# Shaping a minibinder against a Micromonosporaceae AAA domain-containing protein

## The starting design and its site

The target was an AAA domain-containing protein from Micromonosporaceae, possibly a single domain of it, and the binder was a 63-residue minibinder.

Target sequence: MLVLLVTGVPAAGKSTVAHKLSDWGHTSISLDDDNSTCSWPYFDGPQDTQPGRQDNSSSPPPLRRTWNPYRLEEIISTARHDGVQTLWLCGQATNAPELKDRFDACLLLEIDQTTMRRRLTAIEQNGGVCRANDSLATAMASYQAFVATWRRLGAVPVDGTQDPDQVCQDLLMAAAFAALGRHR

Starting design: MSESIKKVRLGSRDFYFDTETKKLYVDGSPDEDAVDAEEFLEQLKKDPYLAPVYEKLKRKLEE

Computed backbone of the complex, before any changes:
């Protein structure tokens, strides 16, 4: 069984990709939607950064999403026993880099400044809570740091600015390529 | 000279086919990431959503 992580910043299109892969008949799970796997505001980082008492409104809670490693292993084991050939796991978590060896490959959805601006604006117009009141420059700096981390870990970049059908096609091609490179 | 290497664009990605070794590379990774082109075709064939990609690569490999 091939286990693939699709990761990216909130505006990168992870949820759209997860749903479209499932619509196409692939086993795709959004880890961001699984409360037993994804903890927010769960405080399980390597540095025990306590939120302020009373959650003062000076800043939103940090994006301290963590994955429960035991639940992640349970998801993978269940799919393996079910005979799944390729398991797609879509999500973002602070501890995901520490769990990189649980995945056969990591795919990184990349976007640009124009796409980020457009998608963050759409989230606000639909009543979504995001940090779009921060400058676009702050959002791009956070994005660039995230990308640098995952590229250094060997993540395969995928152009997330494309139409969702093309993004998913690129992901499926990357999976096909990874399946052939997976000899012990 | 890259006379044995053919470039083919599949979707938004560039692949390089070495006609002597029958291996495919992705852009910027010619070494350990090379895979057998016929095996890659068989993987693409398994997914109907990759049918246009399969046909394009198959045609390119036959030239």
């Amino acid at each position: 069984m091939l286990v693939l992580l699709v990761t990216g910043v909130p505006a990168a299109g992870k949820s759209t990709v997860a749903h479209k892969l499932s619509d196409w008949g692939h086993t795709s799970i959004s880890l961001d939607d699984d409360n037993s796997t994804c903890s927010w505001p769960y405080f399980d980082g390597p540095q025990d950064t306590q939120p302020g008492r009373q959650d003062n409104s000076s800043s939103p809670p940090p994006l301290r999403r963590t994955w429960n490693p035991y639940r992640l292993e349970e998801i993978i084991s269940t799919a393996r026993h079910d005979g799944v050939q390729t398991l797609w796991l879509c999500g973002q978590a602070t501890n995901a880099p520490e769990l990189k060896d649980r995945f056969d490959a990591c795919l990184l959805l990349e976007i640009d400044q124009t796409t980020m601006r457009r998608r963050l604006t759409a989230i606000e117009q639909n009543g979504g809570v995001c940090r779009a009141n921060d400058s676009l420059a702050t959002a791009m700096a956070s994005y660039q740091a995230f990308v640098a981390t995952w590229r250094r870990l060997g993540a395969v970049p995928v152009d997330g600015t494309q139409d969702p059908d093309q993004v998913c096609q690129d992901l499926l091609m990357a999976a096909a390529f990874a399946a052939l490179g997976r000899h012990r | 000279m890259s006379e044995s290497i053919k470039k083919v664009r599949l979707g938004s990605r560039d692949f390089y086919f070495d006609t002597e070794t029958k291996k495919l590379y992705v852009d910027g990774s010619p070494d350990e990431d090379a895979v057998d082109a016929e095996e890659f075709l068989e993987q693409l064939k398994k997914d109907p959503y990759l049918a246009p990609v399969y046909e394009k690569l198959k045609r390119k490999l036959e030239e």

All structures and binding effects here were computed with a model, and none was measured.

The binder lay along the target helix running from Q169 to G181. Binder F15 and V26, on strands 2 and 3, met target F177, while loop residue V35 and helix 1 (E39, F40, Q43) covered target A176, F177 and L180. On helix 2, binder L50 and V53 lay around target Q169 and M173, and Y49 rested against target W24. Binder S12 and D47 hydrogen-bonded to target D170 and H26, respectively.

Each design was made from the best one so far, called the template, and compared with it. Mutations always refer to the binder.

## The sheet and its neighbours

The model said E32→A left the interface intact. Neither side chain at this loop position made steady contact with the target, so there was apparently little to lose. The template stayed as it was.

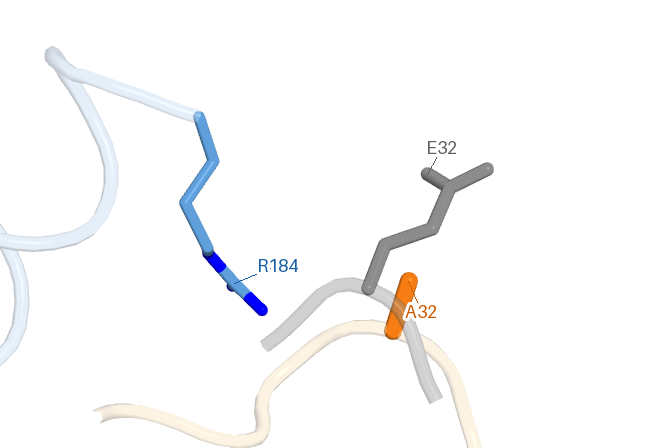
E32→A near target R184, with the old side chain in gray, the new one in orange and target residues in blue. Here and below, any dashes link polar atoms that lie close in one sampled model; the text follows the consensus of the predictions, so the two can differ.

The complex with the L24→M variant was predicted to bind about as tightly as the template. On strand 3, leucine and methionine both only grazed target F177, and the swap was not kept.

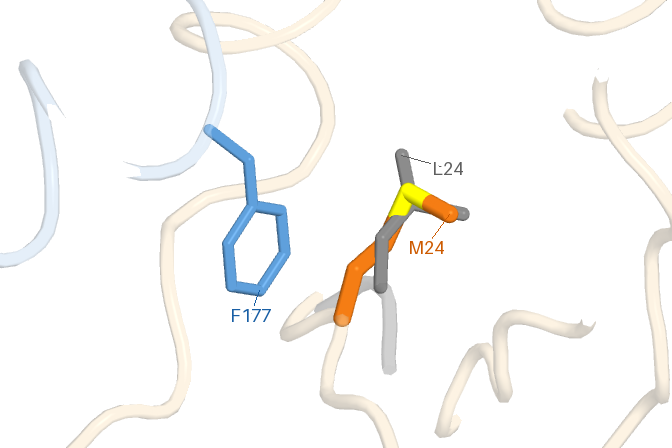
L24→M beside target F177.

With R13→F, the binder was predicted to hold the target far more firmly. The arginine on strand 2 had only brushed target V156 and P157, whereas the phenylalanine lay against V158, D170, M173 and A174. Binder S12 also gained contact with target V158. The ring probably suited this largely nonpolar patch between the target's strand and helix better than a flexible, charged side chain did. This design became the template.

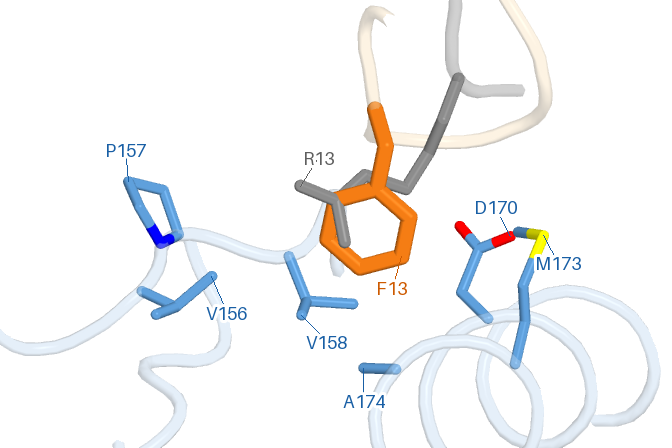
R13→F among target V156, P157, V158, D170, M173 and A174.

According to the model, L24→Q + Y25→A + F40→S greatly weakened the interface. Binder F40 in helix 1 had spanned target M173, A176, F177 and L180, but serine reached only L180. Binder Q24 found a hydrogen bond to the backbone of target L180, while A25 lost the tyrosine's faint touch on F177. The pose shifted, and binder S12 lost hydrogen bonds to target D159 and D170. Removing the F40 ring was a plausible cause, though this design did not isolate it.

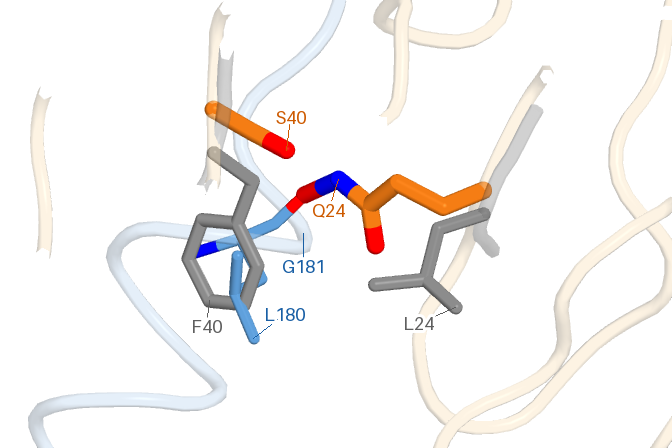
F40→S and L24→Q near target L180 and G181, with the old binder laid onto the new pose.

The F13→S + E39→Q + L44→V variant was predicted to bind far less tightly than the template. Serine made none of the steady contacts of binder F13. In helix 1, V44 lost the leucine's contact with target M173, while Q39 still met target L180. Given the earlier gain from phenylalanine, position 13 probably explained much of the drop, although the shorter residue at 44 may have added to it.

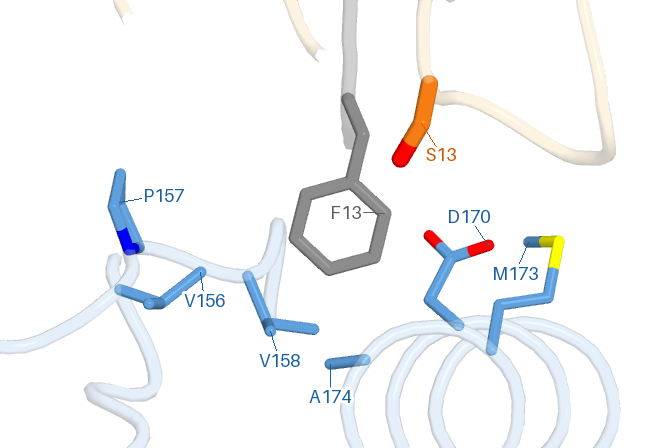
F13→S with target V156, P157, V158, D170, M173 and A174.

With S29→D, the binder was expected to hold the target just as firmly. Neither loop residue steadily touched the target, so the added charge had no evident partner. The template was unchanged.

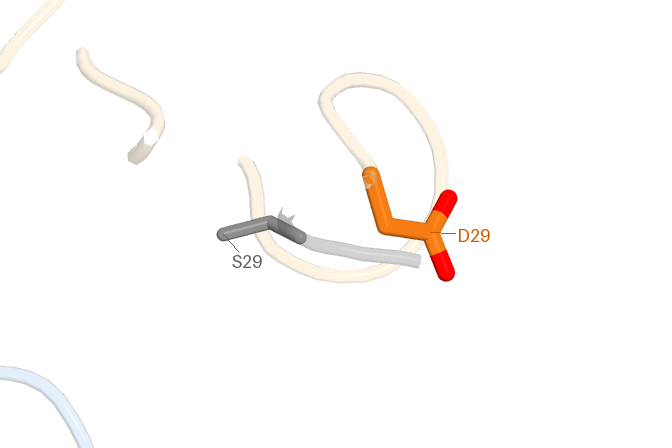
S29→D, with no target residue close enough to be drawn.

## Strand 3, its loop and helix 2

The model said Y25→R + V26→E + Y49→Q weakened the interface sharply. Binder R25 made no steady contact, and E26 put a carboxylate against target F177 where a valine had been. Binder Q49 left target W24 and Q169 for T86, and binder F15 and F40 both lost target M173. A charge against an aromatic surface was probably costly, but the mutations could not be judged separately.

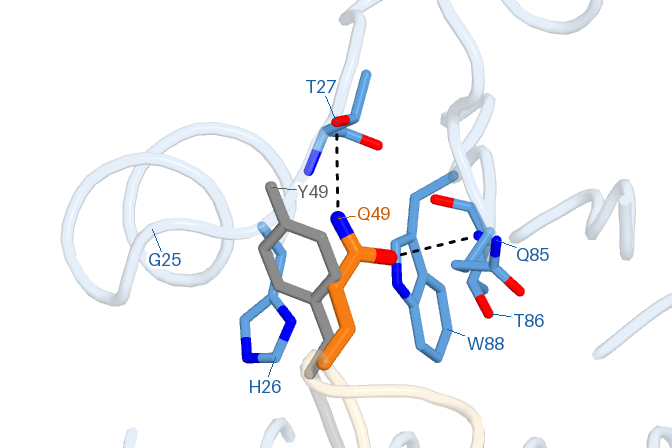
Y49→Q with target G25, H26, T27, Q85, T86 and W88, the old binder laid onto the new pose.

The complex with the V26→F + E32→A + E39→A variant was predicted to bind more tightly than the template. Where valine had met only target F177, binder F26 also reached V156 and A174, and binder L24, Y25 and S29 settled against F177. Binder A32 remained out of contact, and A39 still touched target L180. Broader nonpolar coverage by the ring was the likeliest explanation, though V26→F was never tested alone. All three mutations entered the template.

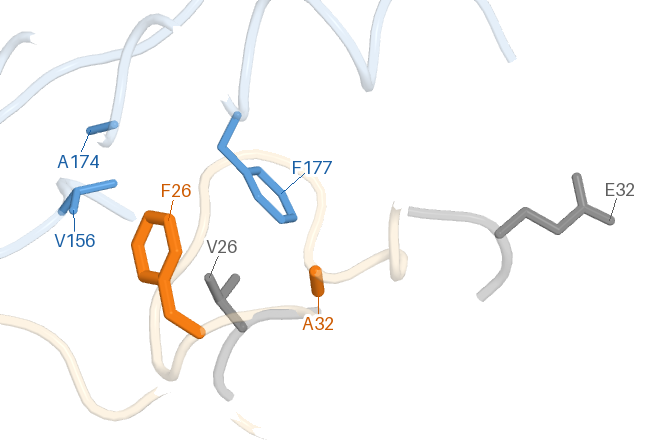
V26→F and E32→A with target V156, A174 and F177.

With S29→D + D33→V + Y49→Q, the binder was predicted to hold the target about as firmly. Binder D29 traded target F177 for V156 and a salt bridge to R182, and V33 formed a backbone hydrogen bond with target G181. This time binder Q49 kept the tyrosine's contacts with target W24 and Q169. Binder S12 lost hydrogen bonds to target D159 and Q162, so gains and losses may have cancelled. None of these mutations was kept.

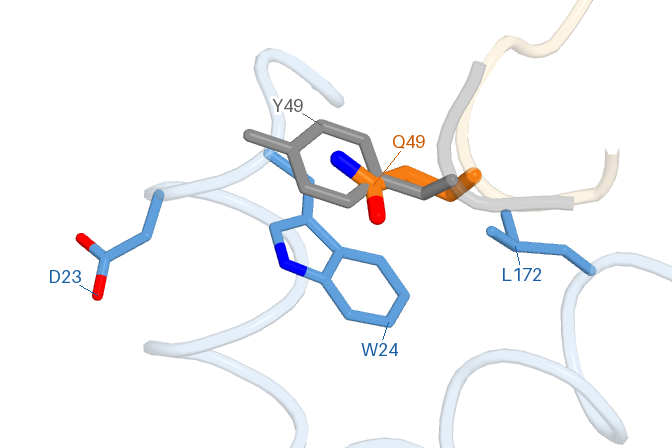
Y49→Q beside target D23, W24 and L172.

In the model, D27→T + Y49→Q + V53→S weakened the interface. Loop position 27 stayed clear of the target, and binder Q49 again preserved the tyrosine's contacts. Binder V53 had rested against target Q169 and M173, which serine hardly reached. That loss of nonpolar bulk in helix 2 was the most likely cause.

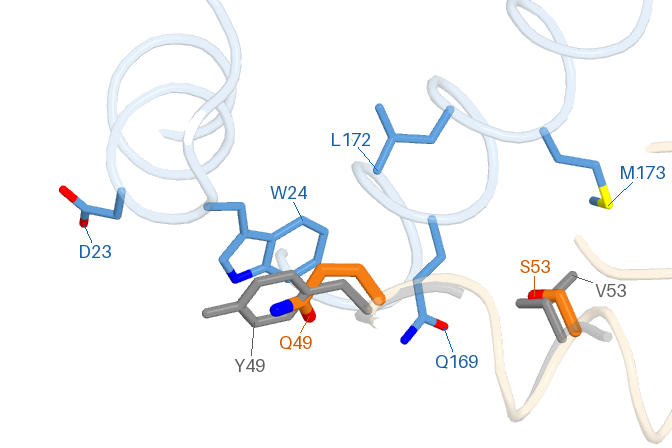
Y49→Q and V53→S with target D23, W24, Q169, L172 and M173.

The complex with S29→D alone, now made on the F26 template, was predicted to be about as tight as before. Binder D29 again left target F177 for V156, and both it and binder D31 formed salt bridges with target R182. Such pairs often yield little at an interface edge, where water competes for the charges. The template kept S29.

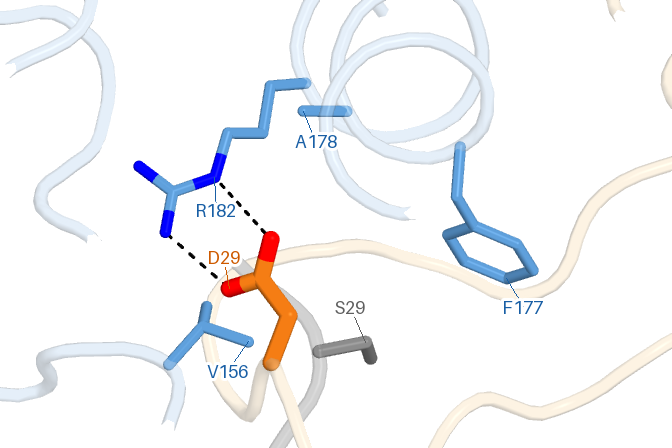
S29→D with target V156, F177, A178 and R182.

## Contacts around target D170 and M173

With S12→K + F13→K + Y49→I, the binder was predicted to hold the target far less firmly. The model could not place it reliably, so the new contacts were unknown. In the template, binder S12 had hydrogen-bonded to target D159, Q162 and D170, F13 had filled the adjacent nonpolar patch, and Y49 had met target W24. Long, charged lysines probably suited neither the small polar site nor the patch, despite the acidic residues nearby.

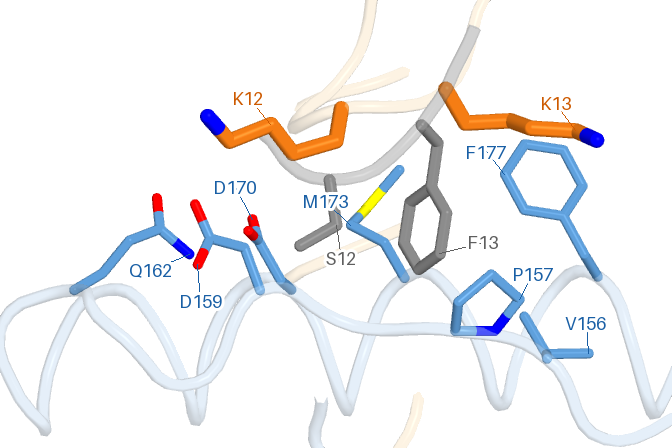
S12→K and F13→K with target V156, P157, D159, Q162, D170, M173 and F177.

The model said V53→S on its own weakened the interface. Serine still touched target M173 but lost Q169, and farther away binder S12 lost its hydrogen bonds to target D159 and Q162. This supported the inference that valine's nonpolar bulk helped seat helix 2, and V53 was retained.

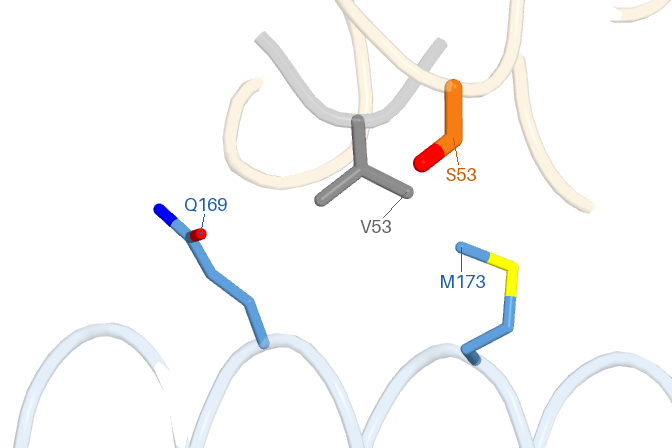
V53→S beside target Q169 and M173.

## The rim and the binder's helices

The D33→Q variant was predicted to bind as tightly as the template. Both loop residues only skimmed target F177 and R184, so the charge seemed to matter little. The mutation was not kept.

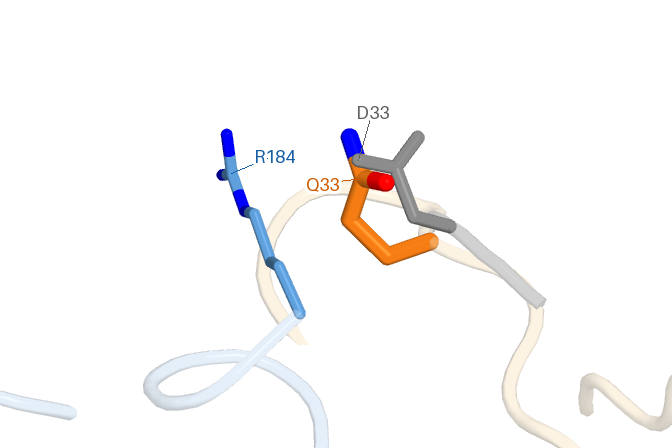
D33→Q near target R184.

With L50→M, the binder was expected to hold the target just as firmly. Methionine kept the leucine's contacts with target Q169 and L172 and added M173. Either nonpolar side chain appeared to serve in helix 2, and the template kept leucine.

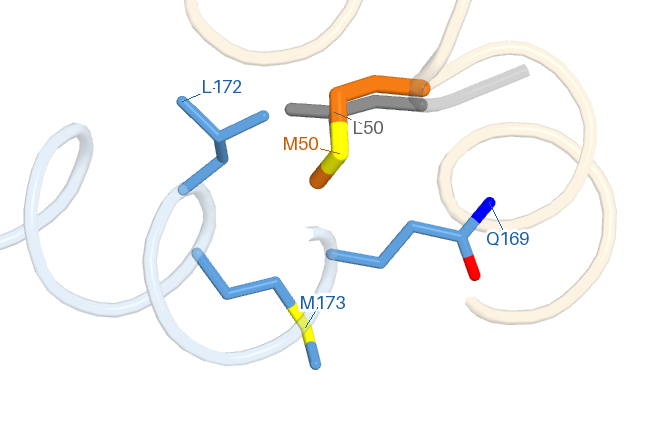
L50→M with target Q169, L172 and M173.

According to the model, D31→I left the interface about as strong. The aspartate had only brushed target G181, while isoleucine lay against A105 and A178. Binder L24 and Y25 lost target F177 and binder F26 lost target V156, perhaps offsetting the new loop contacts. The template was unchanged.

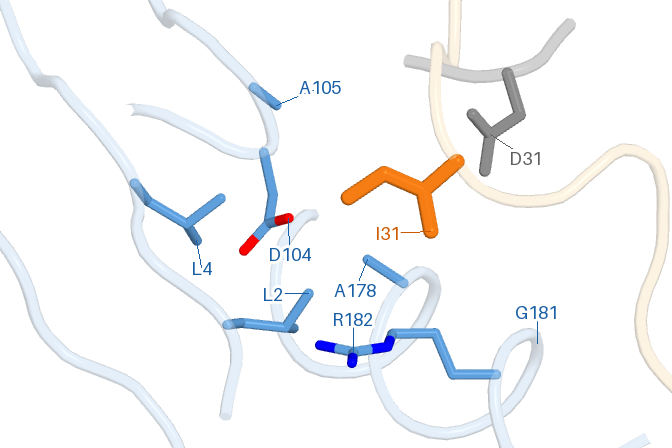
D31→I with target L2, L4, D104, A105, A178, G181 and R182.

The complex with the F40→L + Y49→F + V53→S variant was predicted to bind far less tightly than the template. Binder L40 still met target A176, F177 and L180. Binder F49 kept target W24 but lost the backbone hydrogen bond to Q169, and S53 exchanged the valine's packing for a hydrogen bond to target Q169. The drop exceeded that for V53→S alone, suggesting a further cost at position 40, 49 or both.

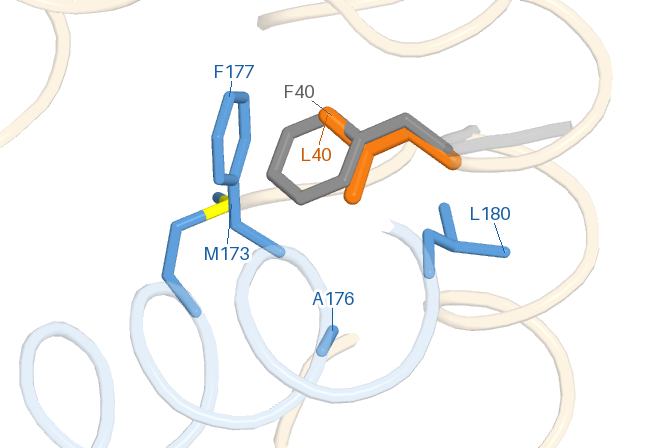
F40→L with target M173, A176, F177 and L180.

With F40→I, the binder was predicted to hold the target less firmly. Isoleucine touched the same target residues, A176, F177 and L180, so its partners did not explain the result. A broad ring may have fitted this face better, a reading consistent with the serine and leucine designs. F40 stayed.

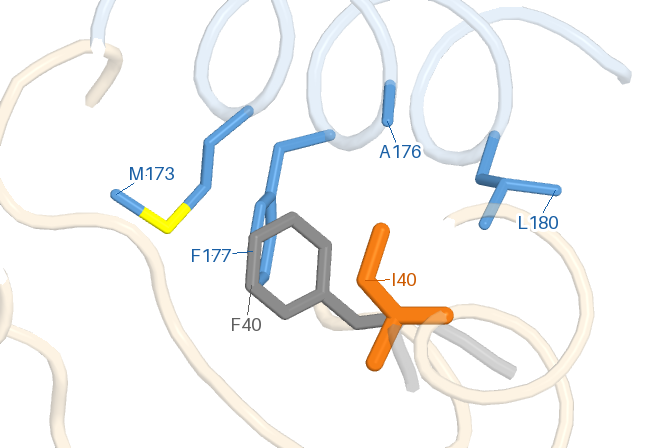
F40→I with target M173, A176, F177 and L180.

## What the target wants from a binder

The best design carried R13→F + V26→F + E32→A + E39→A. It was predicted to bind far better than the starting design, and its interface was modelled with confidence.

Best design: MSESIKKVRLGSFDFYFDTETKKLYFDGSPDADAVDAEAFLEQLKKDPYLAPVYEKLKRKLEE

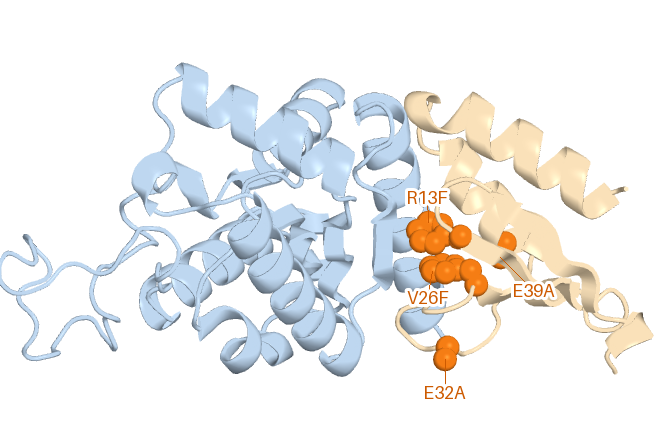
The whole complex, with the target in pale blue, the binder in pale orange and side chains that differ from the start as orange spheres.

The predictions favored broad nonpolar coverage of the target helix around M173 and F177 and of the adjoining strand at V156 and V158. Phenylalanine at binder position 13 had the clearest support. Phenylalanine also beat isoleucine at 40, and it was favored at 26 on less direct evidence. Helix 2 did better with valine than serine at 53 and accepted leucine or methionine at 50. Binder S12 supplied hydrogen bonds to target D159, Q162 and D170, although its contribution was never isolated.

Designs that put charged or small polar residues at binder 13, 26 or 40 fared poorly, as did those with serine at 53. Binder 49 could take glutamine in at least one setting. Mutations at loop positions 29 and 31 to 33 made little predicted difference, even when they added salt bridges or nonpolar contacts, so the predictions favored fitting the hydrophobic centre well over extending the rim.